User: The target is the Hpt domain protein from Pirellula sp. SH-Sr6A: MLMNKKLHSPLAFDPDFTPVLIEFVSNLRLRDAAIREALRSKDLPSLRRIAHQLKGAFGAYGFPALTNLAADVERLIDSGEGLRDIAIASDRLLDAMSLVSAEPETL

The starting nanobody, numbered sequentially like the target, is: EVQLVESGGGLVQPGGSLRLSCAASGGTLRNYVVGWFRQAPGKEREFVAAIASDDNFSAYADSVKGRFTISADNSKNTAYLQMNSLKPEDTAVYYCAKFNGSPYVDWGQGTLVTVSS

Modelled complex:
């Protein structure tokens, strides 16, 4: 997979922020499960709420690439798009969320 | 220039409660994480709690889970730390920090919390 590389936050370069990012990644696991359940049950209001919260959090915790993916899910729900397109956007978000790392990038 | 001012510290008995405030000026809390850190004399600074100010995405250190609650009010440009069931081990200078995905972090000057019989 081209996207086997982890996604990193610039905050990870400061060791004071390692615990902050570890807790953020841990919370993402709960959101992953909640997104999957919302998709399974076709609960678009819950999915929209989760996507909205993630959109804000990704930007603030230093993962701007995921901000756009969360925004796409929210936008598709708001525009009344079909479940197929919402599920595709949600799967892209979930895939990216699985790559989030609390560790600093090694470049 | 952003300034963060902590307030609400003081002397409290074990089992007591305090509410800390972190008021921001010269910049907004929107699109930022506000975090609370603490440092006891002779010890390293340690993470306490953080919240993404635009939503309720919050995180806590294990040592304070269930006792402390972080919140943010963007209309007042202020974050809060409600500290319940305080213990002598919570004695420290509490600092707030404002940060985002950039490497720059704005720190407050700290407010002292003393938990003592």
């Amino acid at each position: 997979m081209l996207m086997n590389k982890k996604l990193h936050s610039p905050l990870a370069f400061d060791p004071d922020f390692t615990p902050v990012l570890i807790e953020f990644v841990s919370n993402l696991r709960l959101r992953d499960a909640a997104i999957r359940e919302a998709l399974r049950s076709k609960d678009l209001p819950s999915l929209r709420r989760i996507a909205h919260q993630l959109k804000g959090a990704f930007g603030a915790y230093g993962f701007p690439a995921l901000t756009n993916l969360a925004a796409d899910v929210e936008r598709l729900i708001d525009s009344g798009e079909g479940l197929r397109d919402i599920a595709i956007a949600s799967d892209r978000l979930l895939d990216a969320m699985s790559l989030v790392s609390a560790e600093p990038e090694t470049l | 220039e952003v300034q963060l001012v902590e307030s609400g510290g003081g002397l409290v008995q074990p089992g007591g409660s305090l509410r800390l405030s972190c008021a921001a000026s010269g910049g907004t809390l929107r699109n930022y994480v506000v975090g609370w850190f603490r440092q006891a004399p002779g010890k390293e600074r340690e993470f306490v709690a953080a919240i993404a100010s635009d939503d309720n995405f919050s995180a806590y250190a294990d040592s304070v889970k269930g006792r402390f609650t972080i919140s943010a009010d963007n209309s007042k440009n202020t974050a809060y730390l409600q500290m319940n069931s305080l213990k002598p081990e919570d004695t420290a200078v509490y600092y707030c920090a404002k940060f985002n995905g950039s490497p720059y972090v704005d720190w407050g000057q700290g407010t002292l919390v003393t938990v003592s019989s």

Reply: The structures here are computed, so every effect on binding is a prediction rather than a measurement.

User: Does Asn56 to Thr with Val105 to Lys hurt the nanobody's binding?

Reply: No, predicted binding is essentially unchanged, so the starting design remains the baseline. In CDR3, Lys105 keeps valine's contact with target Phe17 and adds salt bridges to Asp14 and Asp16. In CDR2, Thr56 meets target Gln53 and forms a backbone hydrogen bond to Arg31, which asparagine only grazes. Contacts lost elsewhere, with target Phe17 and Ala57, may offset these gains.

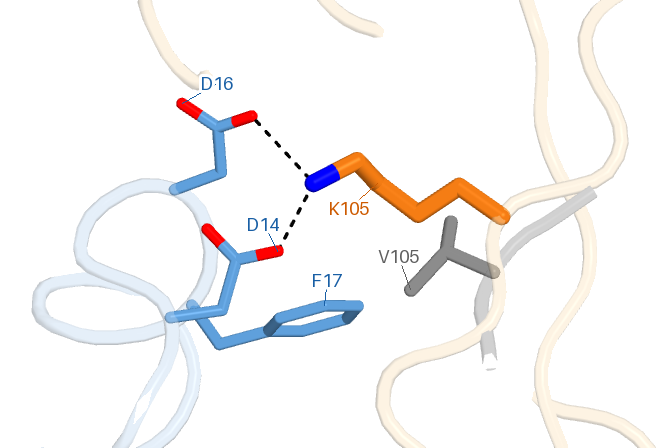
Val105 to Lys, old side chain gray and new orange, with target Asp14, Asp16 and Phe17 in blue. Here and below, any dashes link polar atoms that lie close in one sampled model; the text follows the consensus of the predictions, so the two can differ.

User: I'm thinking about Ala59 to His with Gly101 to Tyr. Worth it?

Reply: Probably not; binding is predicted to fall. Ala59 in CDR2 rests against target Glu23, while Gly101 in CDR3 skims target Pro10 and Gly59 through Gly62. The variant has no reliable placement, and the two effects cannot be separated here.

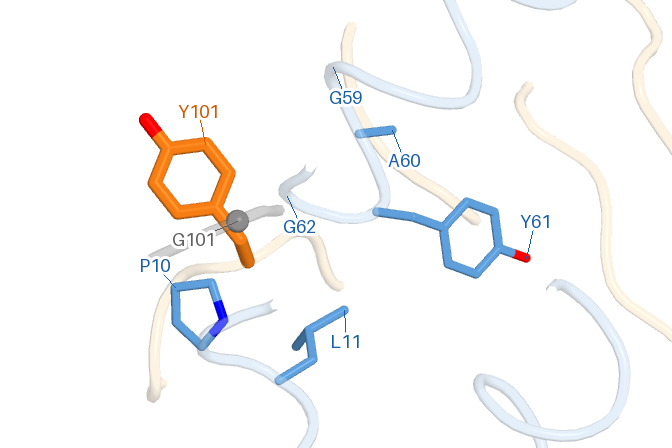
Gly101 to Tyr, with target Pro10, Ala60 and Tyr61.

User: Claim: Val33 to Trp with Asn56 to Ser binds better than the baseline. Agree or disagree?

Reply: Disagree; it is predicted to bind worse. Val33 in CDR1 sits against target Ala60 and Tyr61, where tryptophan may be too large. The variant's pose is uncertain, however, and Ser56 could contribute.

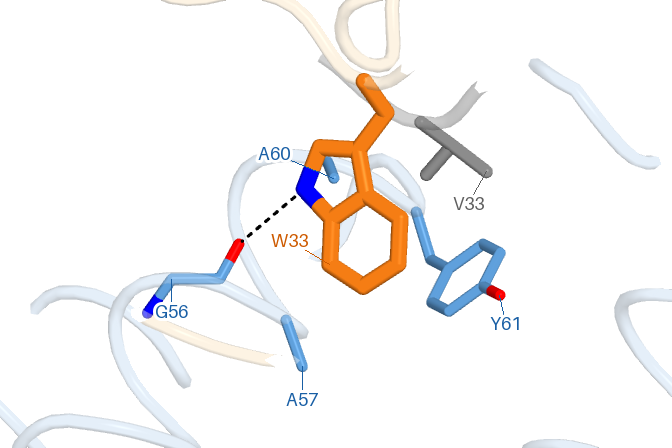
Val33 to Trp, with target Ala60 and Tyr61.

User: Does Asp55 to Gly with Asn56 to Gln hurt binding?

Reply: No, computed binding stays about level. Gly55 gives up aspartate's contact with target Gln53, while Gln56 picks up that residue and a backbone hydrogen bond to target Arg31. The trade within CDR2 seems even.

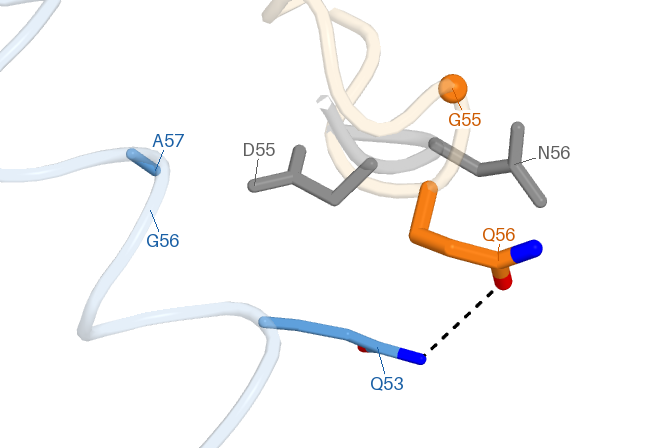
Asp55 to Gly and Asn56 to Gln, with target Gln53.

User: Is Phe57 to Tyr worth making?

Reply: Probably not; weaker binding is expected. This CDR2 ring nestles among target Phe24, Asn27, Leu28, Arg31 and Ala57. Tyrosine leaves the pose unresolved, perhaps because its hydroxyl is costly to bury in that partly nonpolar site.

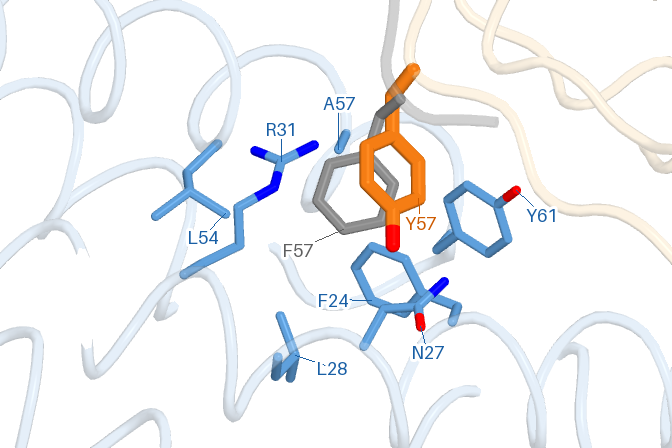
Phe57 to Tyr, with target Phe24, Asn27 and Arg31.

User: Claim: Gly101 to Tyr alone beats the baseline. Agree or disagree?

Reply: Disagree; modelled binding is worse. No dependable pose emerges, which suggests that glycine's close approach to target Gly59 through Gly62 leaves no room for a ring.

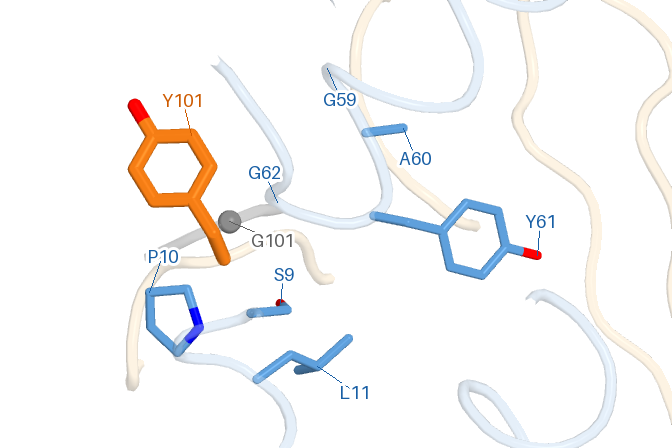
Gly101 to Tyr, with target Gly59 through Gly62.

User: Does Ser102 to Arg with Pro103 to Gly hurt binding?

Reply: No, it is predicted to help, and this becomes the baseline. Ser102 grazes target Pro10 and Leu11, and Arg102 only Pro10. Gly103 brushes both, whereas proline has no lasting contact. These light contacts don't explain the gain, though removing a rigid proline might let CDR3 settle better.

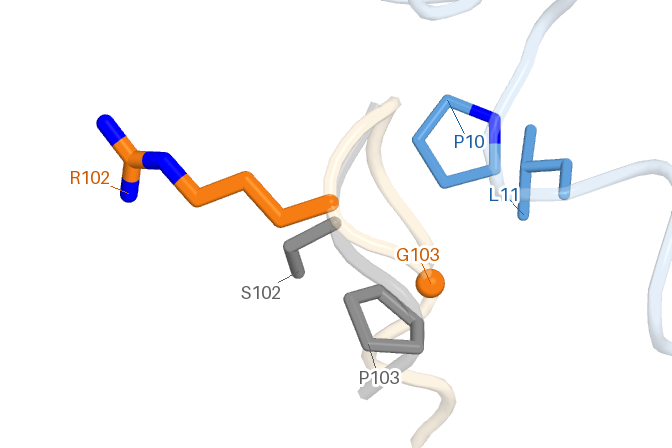
Ser102 to Arg and Pro103 to Gly, with target Pro10 and Leu11.

User: I'm considering Val33 to Ile with Arg102 to Thr. Worth it?

Reply: Not for binding; no change is expected. Ile33 keeps valine's contacts with target Ala60 and Tyr61, and Thr102 grazes target Pro10 as arginine does. Arginine thus seems dispensable, although the baseline retains it.

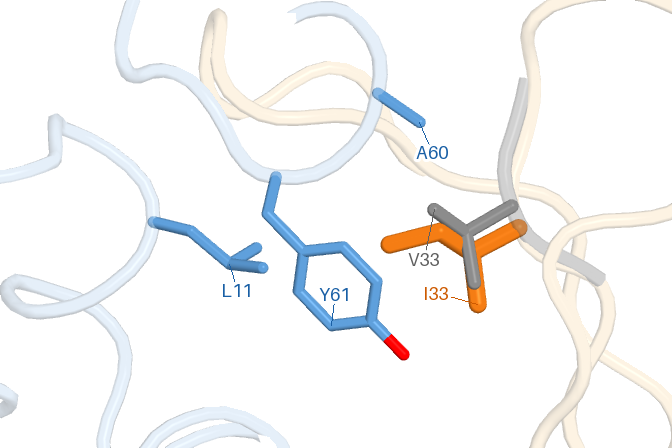
Val33 to Ile, with target Leu11, Ala60 and Tyr61.

User: Claim: Asn100 to Asp with Gly103 to Thr improves on the baseline. Agree or disagree?

Reply: Disagree; predicted binding is far worse. Both original CDR3 residues lightly touch target Leu11, and the variant cannot be placed reliably. Added negative charge near an acidic part of the target, or lost loop flexibility, could be responsible.

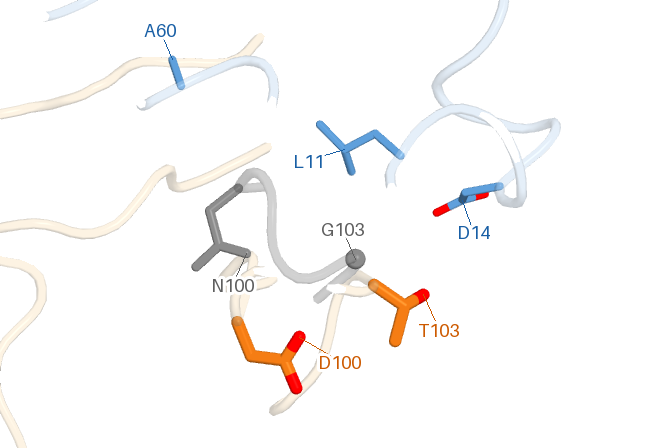
Asn100 to Asp and Gly103 to Thr, with target Leu11, Asp14 and Ala60.

User: Does Ala50 to Leu with Gly101 to Ser hurt binding?

Reply: Yes, computed binding drops sharply. In the baseline, Ala50 in CDR2 just reaches target Val20 and Tyr61, and Gly101 hydrogen-bonds to target Ala60, backbone to backbone. The variant lacks a clear pose; either larger side chain might crowd the interface.

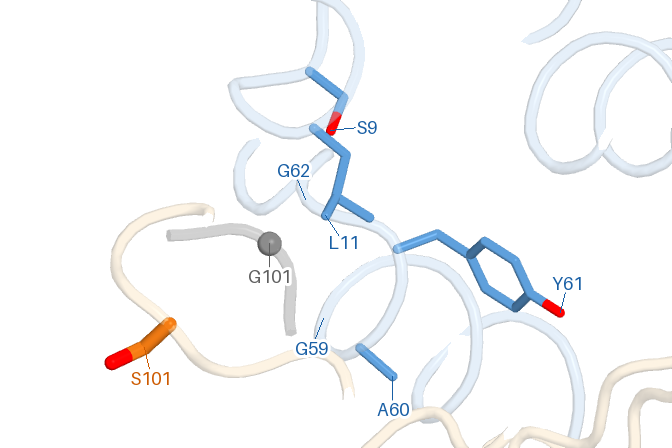
Gly101 to Ser, laid onto the earlier design's pose, with target Ala60 and Tyr61.

User: Would Phe57 to Thr with Gly101 to Phe be worthwhile?

Reply: Probably not; a large loss of binding is predicted. Threonine removes the ring lying against target Phe24 and Arg31, while phenylalanine adds bulk beside target Ala60. Both could harm the fit, but no trustworthy pose shows how.

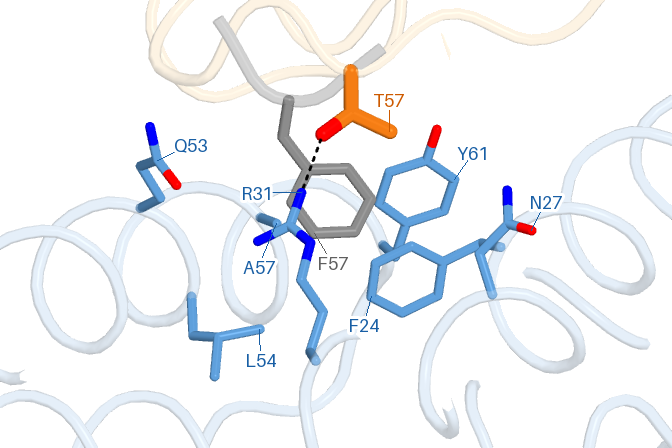
Phe57 to Thr, with target Phe24, Asn27 and Arg31.

User: Claim: Phe57 to Leu makes a better binder than the baseline. Agree or disagree?

Reply: Disagree; it is expected to bind worse. Leucine still reaches target Phe24 and Arg31 but loses Asn27 and Ala57, and contacts shift elsewhere. Hydrophobicity alone seems insufficient without phenylalanine's broad, flat ring.

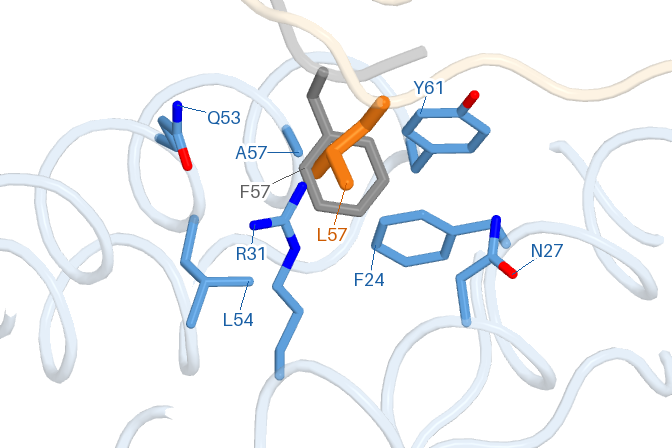
Phe57 to Leu, with target Phe24, Asn27, Arg31 and Ala57.

User: Does Ala52 to Leu with Asn56 to Thr hurt binding?

Reply: No, predicted binding improves, and both CDR2 substitutions join the baseline. Leu52 presses against target Ala57, Ala60 and Tyr61, which alanine hardly reaches. Thr56 meets target Gln53, where asparagine has no stable contact. Filling the nonpolar patch plausibly helps, though neither substitution is tested alone.

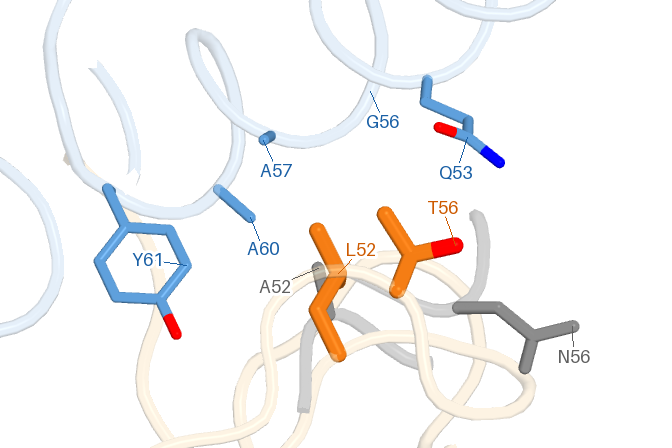
Ala52 to Leu and Asn56 to Thr, with target Gln53, Ala57 and Tyr61.

User: I'm thinking about Asn31 to Tyr with Val33 to Phe. Worth it?

Reply: Probably not; binding is predicted to fall steeply. Asn31 skims target Ala60, and Val33 already fits against target Ala60 and Tyr61. Two new rings in CDR1 may overfill this space, though their placement is uncertain.

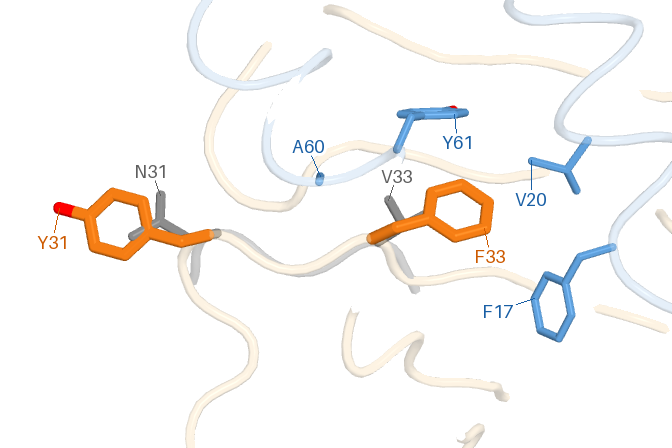
Asn31 to Tyr and Val33 to Phe, with target Phe17, Ala60 and Tyr61.

User: Claim: Val33 to Trp with Asn100 to Val beats the baseline. Agree or disagree?

Reply: Disagree; modelled binding is much weaker. No convincing pose remains. Crowding by tryptophan at target Ala60 and Tyr61 is again plausible, but replacing Asn100, which brushes target Leu11 and Ala60, may also matter.

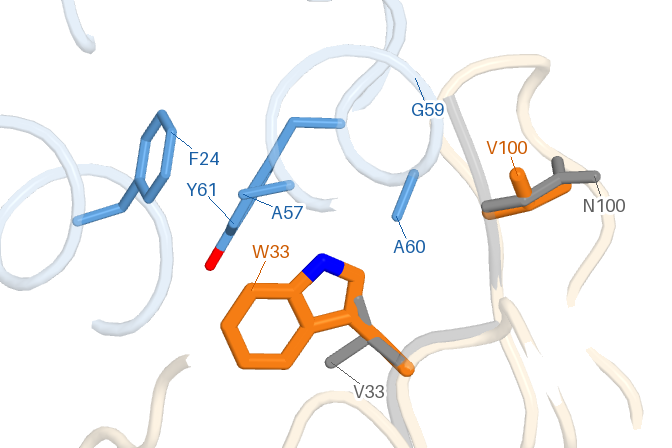
Val33 to Trp and Asn100 to Val, with target Ala60 and Tyr61.

User: Does Val33 to Trp with Asn100 to Tyr hurt binding?

Reply: Yes, the predicted loss is large. The pose at target Ala60 and Tyr61 is again unresolved. Every variant carrying Trp33 fares worse, which points to its bulk without isolating it.

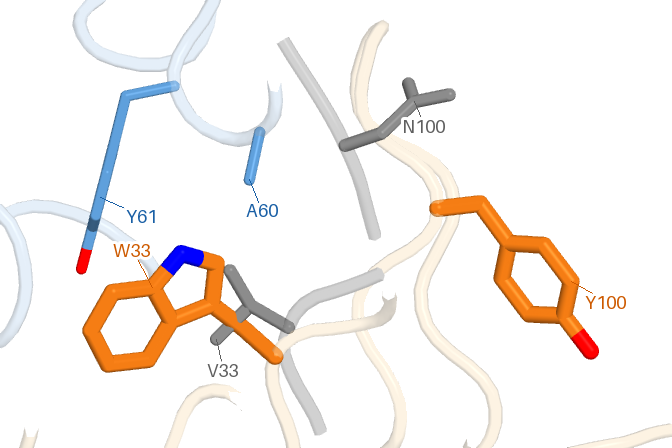
Val33 to Trp and Asn100 to Tyr, with target Ala60 and Tyr61.

User: Is Val105 to Lys worth making on its own?

Reply: Probably, yes. A large gain in binding is predicted, making this the baseline. Lysine trades valine's contact with target Phe17 for salt bridges to Asp14 and Asp16, so charge pairing likely helps. Elsewhere, binder Val33, Ala50 and Phe57 gain contacts with target Phe17, Val20 and Tyr61 respectively, while some others disappear, including Gly101's hydrogen bond.

The same salt bridges bring no net gain in the first variant, which also has Thr56. Their benefit may therefore depend on Leu52, Arg102 or Gly103 in the binder.

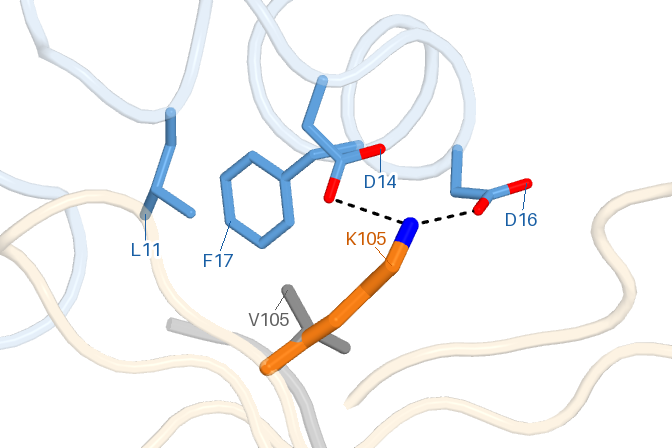
Val105 to Lys, with target Asp14, Asp16 and Phe17.

User: Claim: Leu52 to Lys with Gly103 to Leu binds better than the baseline. Agree or disagree?

Reply: Disagree; computed binding is far worse. Lysine brings a charge to leucine's place against target Ala57 and Tyr61, and Leu103 may restrict the loop near target Pro10 and Leu11. Without a reliable pose, either explanation is tentative.

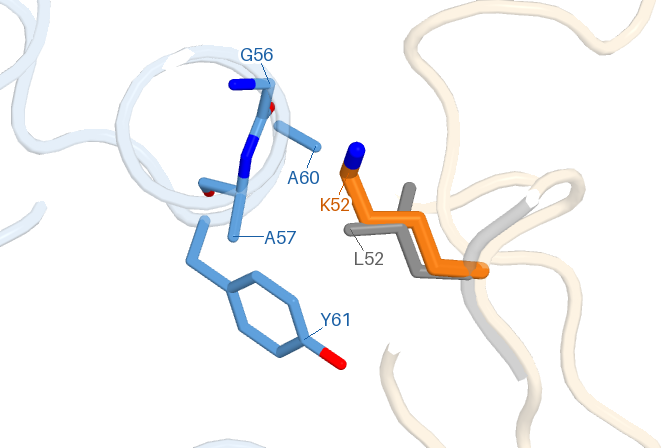
Leu52 to Lys, laid onto the earlier design's pose, with target Ala57 and Tyr61.

User: Does Ala50 to Arg with Thr56 to Ile hurt binding?

Reply: Yes, binding is expected to weaken greatly. Ala50 lies against target Val20, probably a poor site for a long, charged side chain. Isoleucine might also disturb Thr56's contacts with target Arg31 and Gln53. The variant's bound arrangement is unclear.

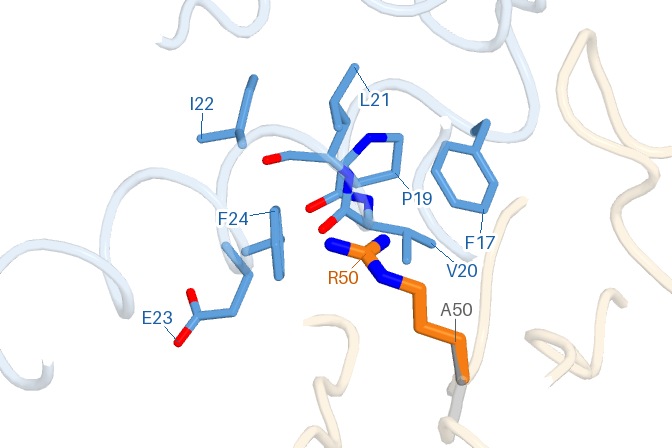
Ala50 to Arg, laid onto the earlier design's pose, with target Val20, Glu23 and Phe24.

User: Which design is best overall?

Reply: The one combining Ala52 to Leu, Asn56 to Thr, Ser102 to Arg, Pro103 to Gly and Val105 to Lys. It has a confidently modelled interface and is predicted to bind far better than the start: EVQLVESGGGLVQPGGSLRLSCAASGGTLRNYVVGWFRQAPGKEREFVAAILSDDTFSAYADSVKGRFTISADNSKNTAYLQMNSLKPEDTAVYYCAKFNGRGYKDWGQGTLVTVSS

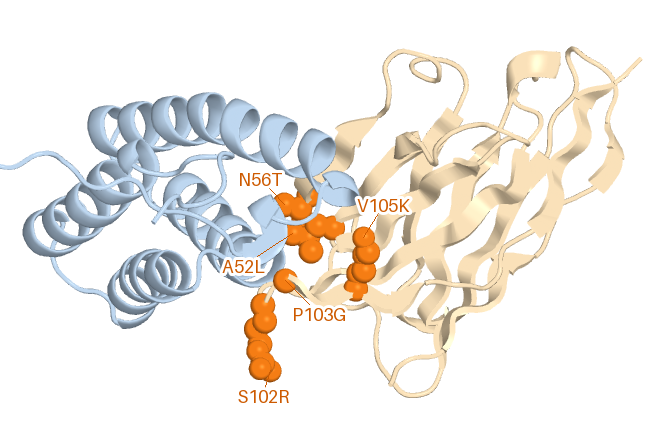
The final complex, target pale blue and binder pale orange, with side chains that differ from the start as orange spheres.

User: What does this target want from a binder?

Reply: The predictions favor closely fitted nonpolar contacts beside a positive charge. They prefer phenylalanine at binder position 57, against target Phe24, Asn27 and Arg31, and moderate aliphatic side chains at 33 and 52, against target Tyr61. Lysine at 105 pairs with target Asp14 and Asp16, and framework Arg45 also bridges to Asp16. Binder Phe47, Thr56 and Phe99 extend the interface to target Val20, Gln53 and Phe17 respectively.

They also favor keeping binder Ala50, Gly101 and Gly103 small and retaining Asn100, while avoiding aromatics at 33 and charges at 50 or 52. Most of that rests on paired substitutions; the clearest things to avoid are tyrosine at 101 and tyrosine or leucine at 57.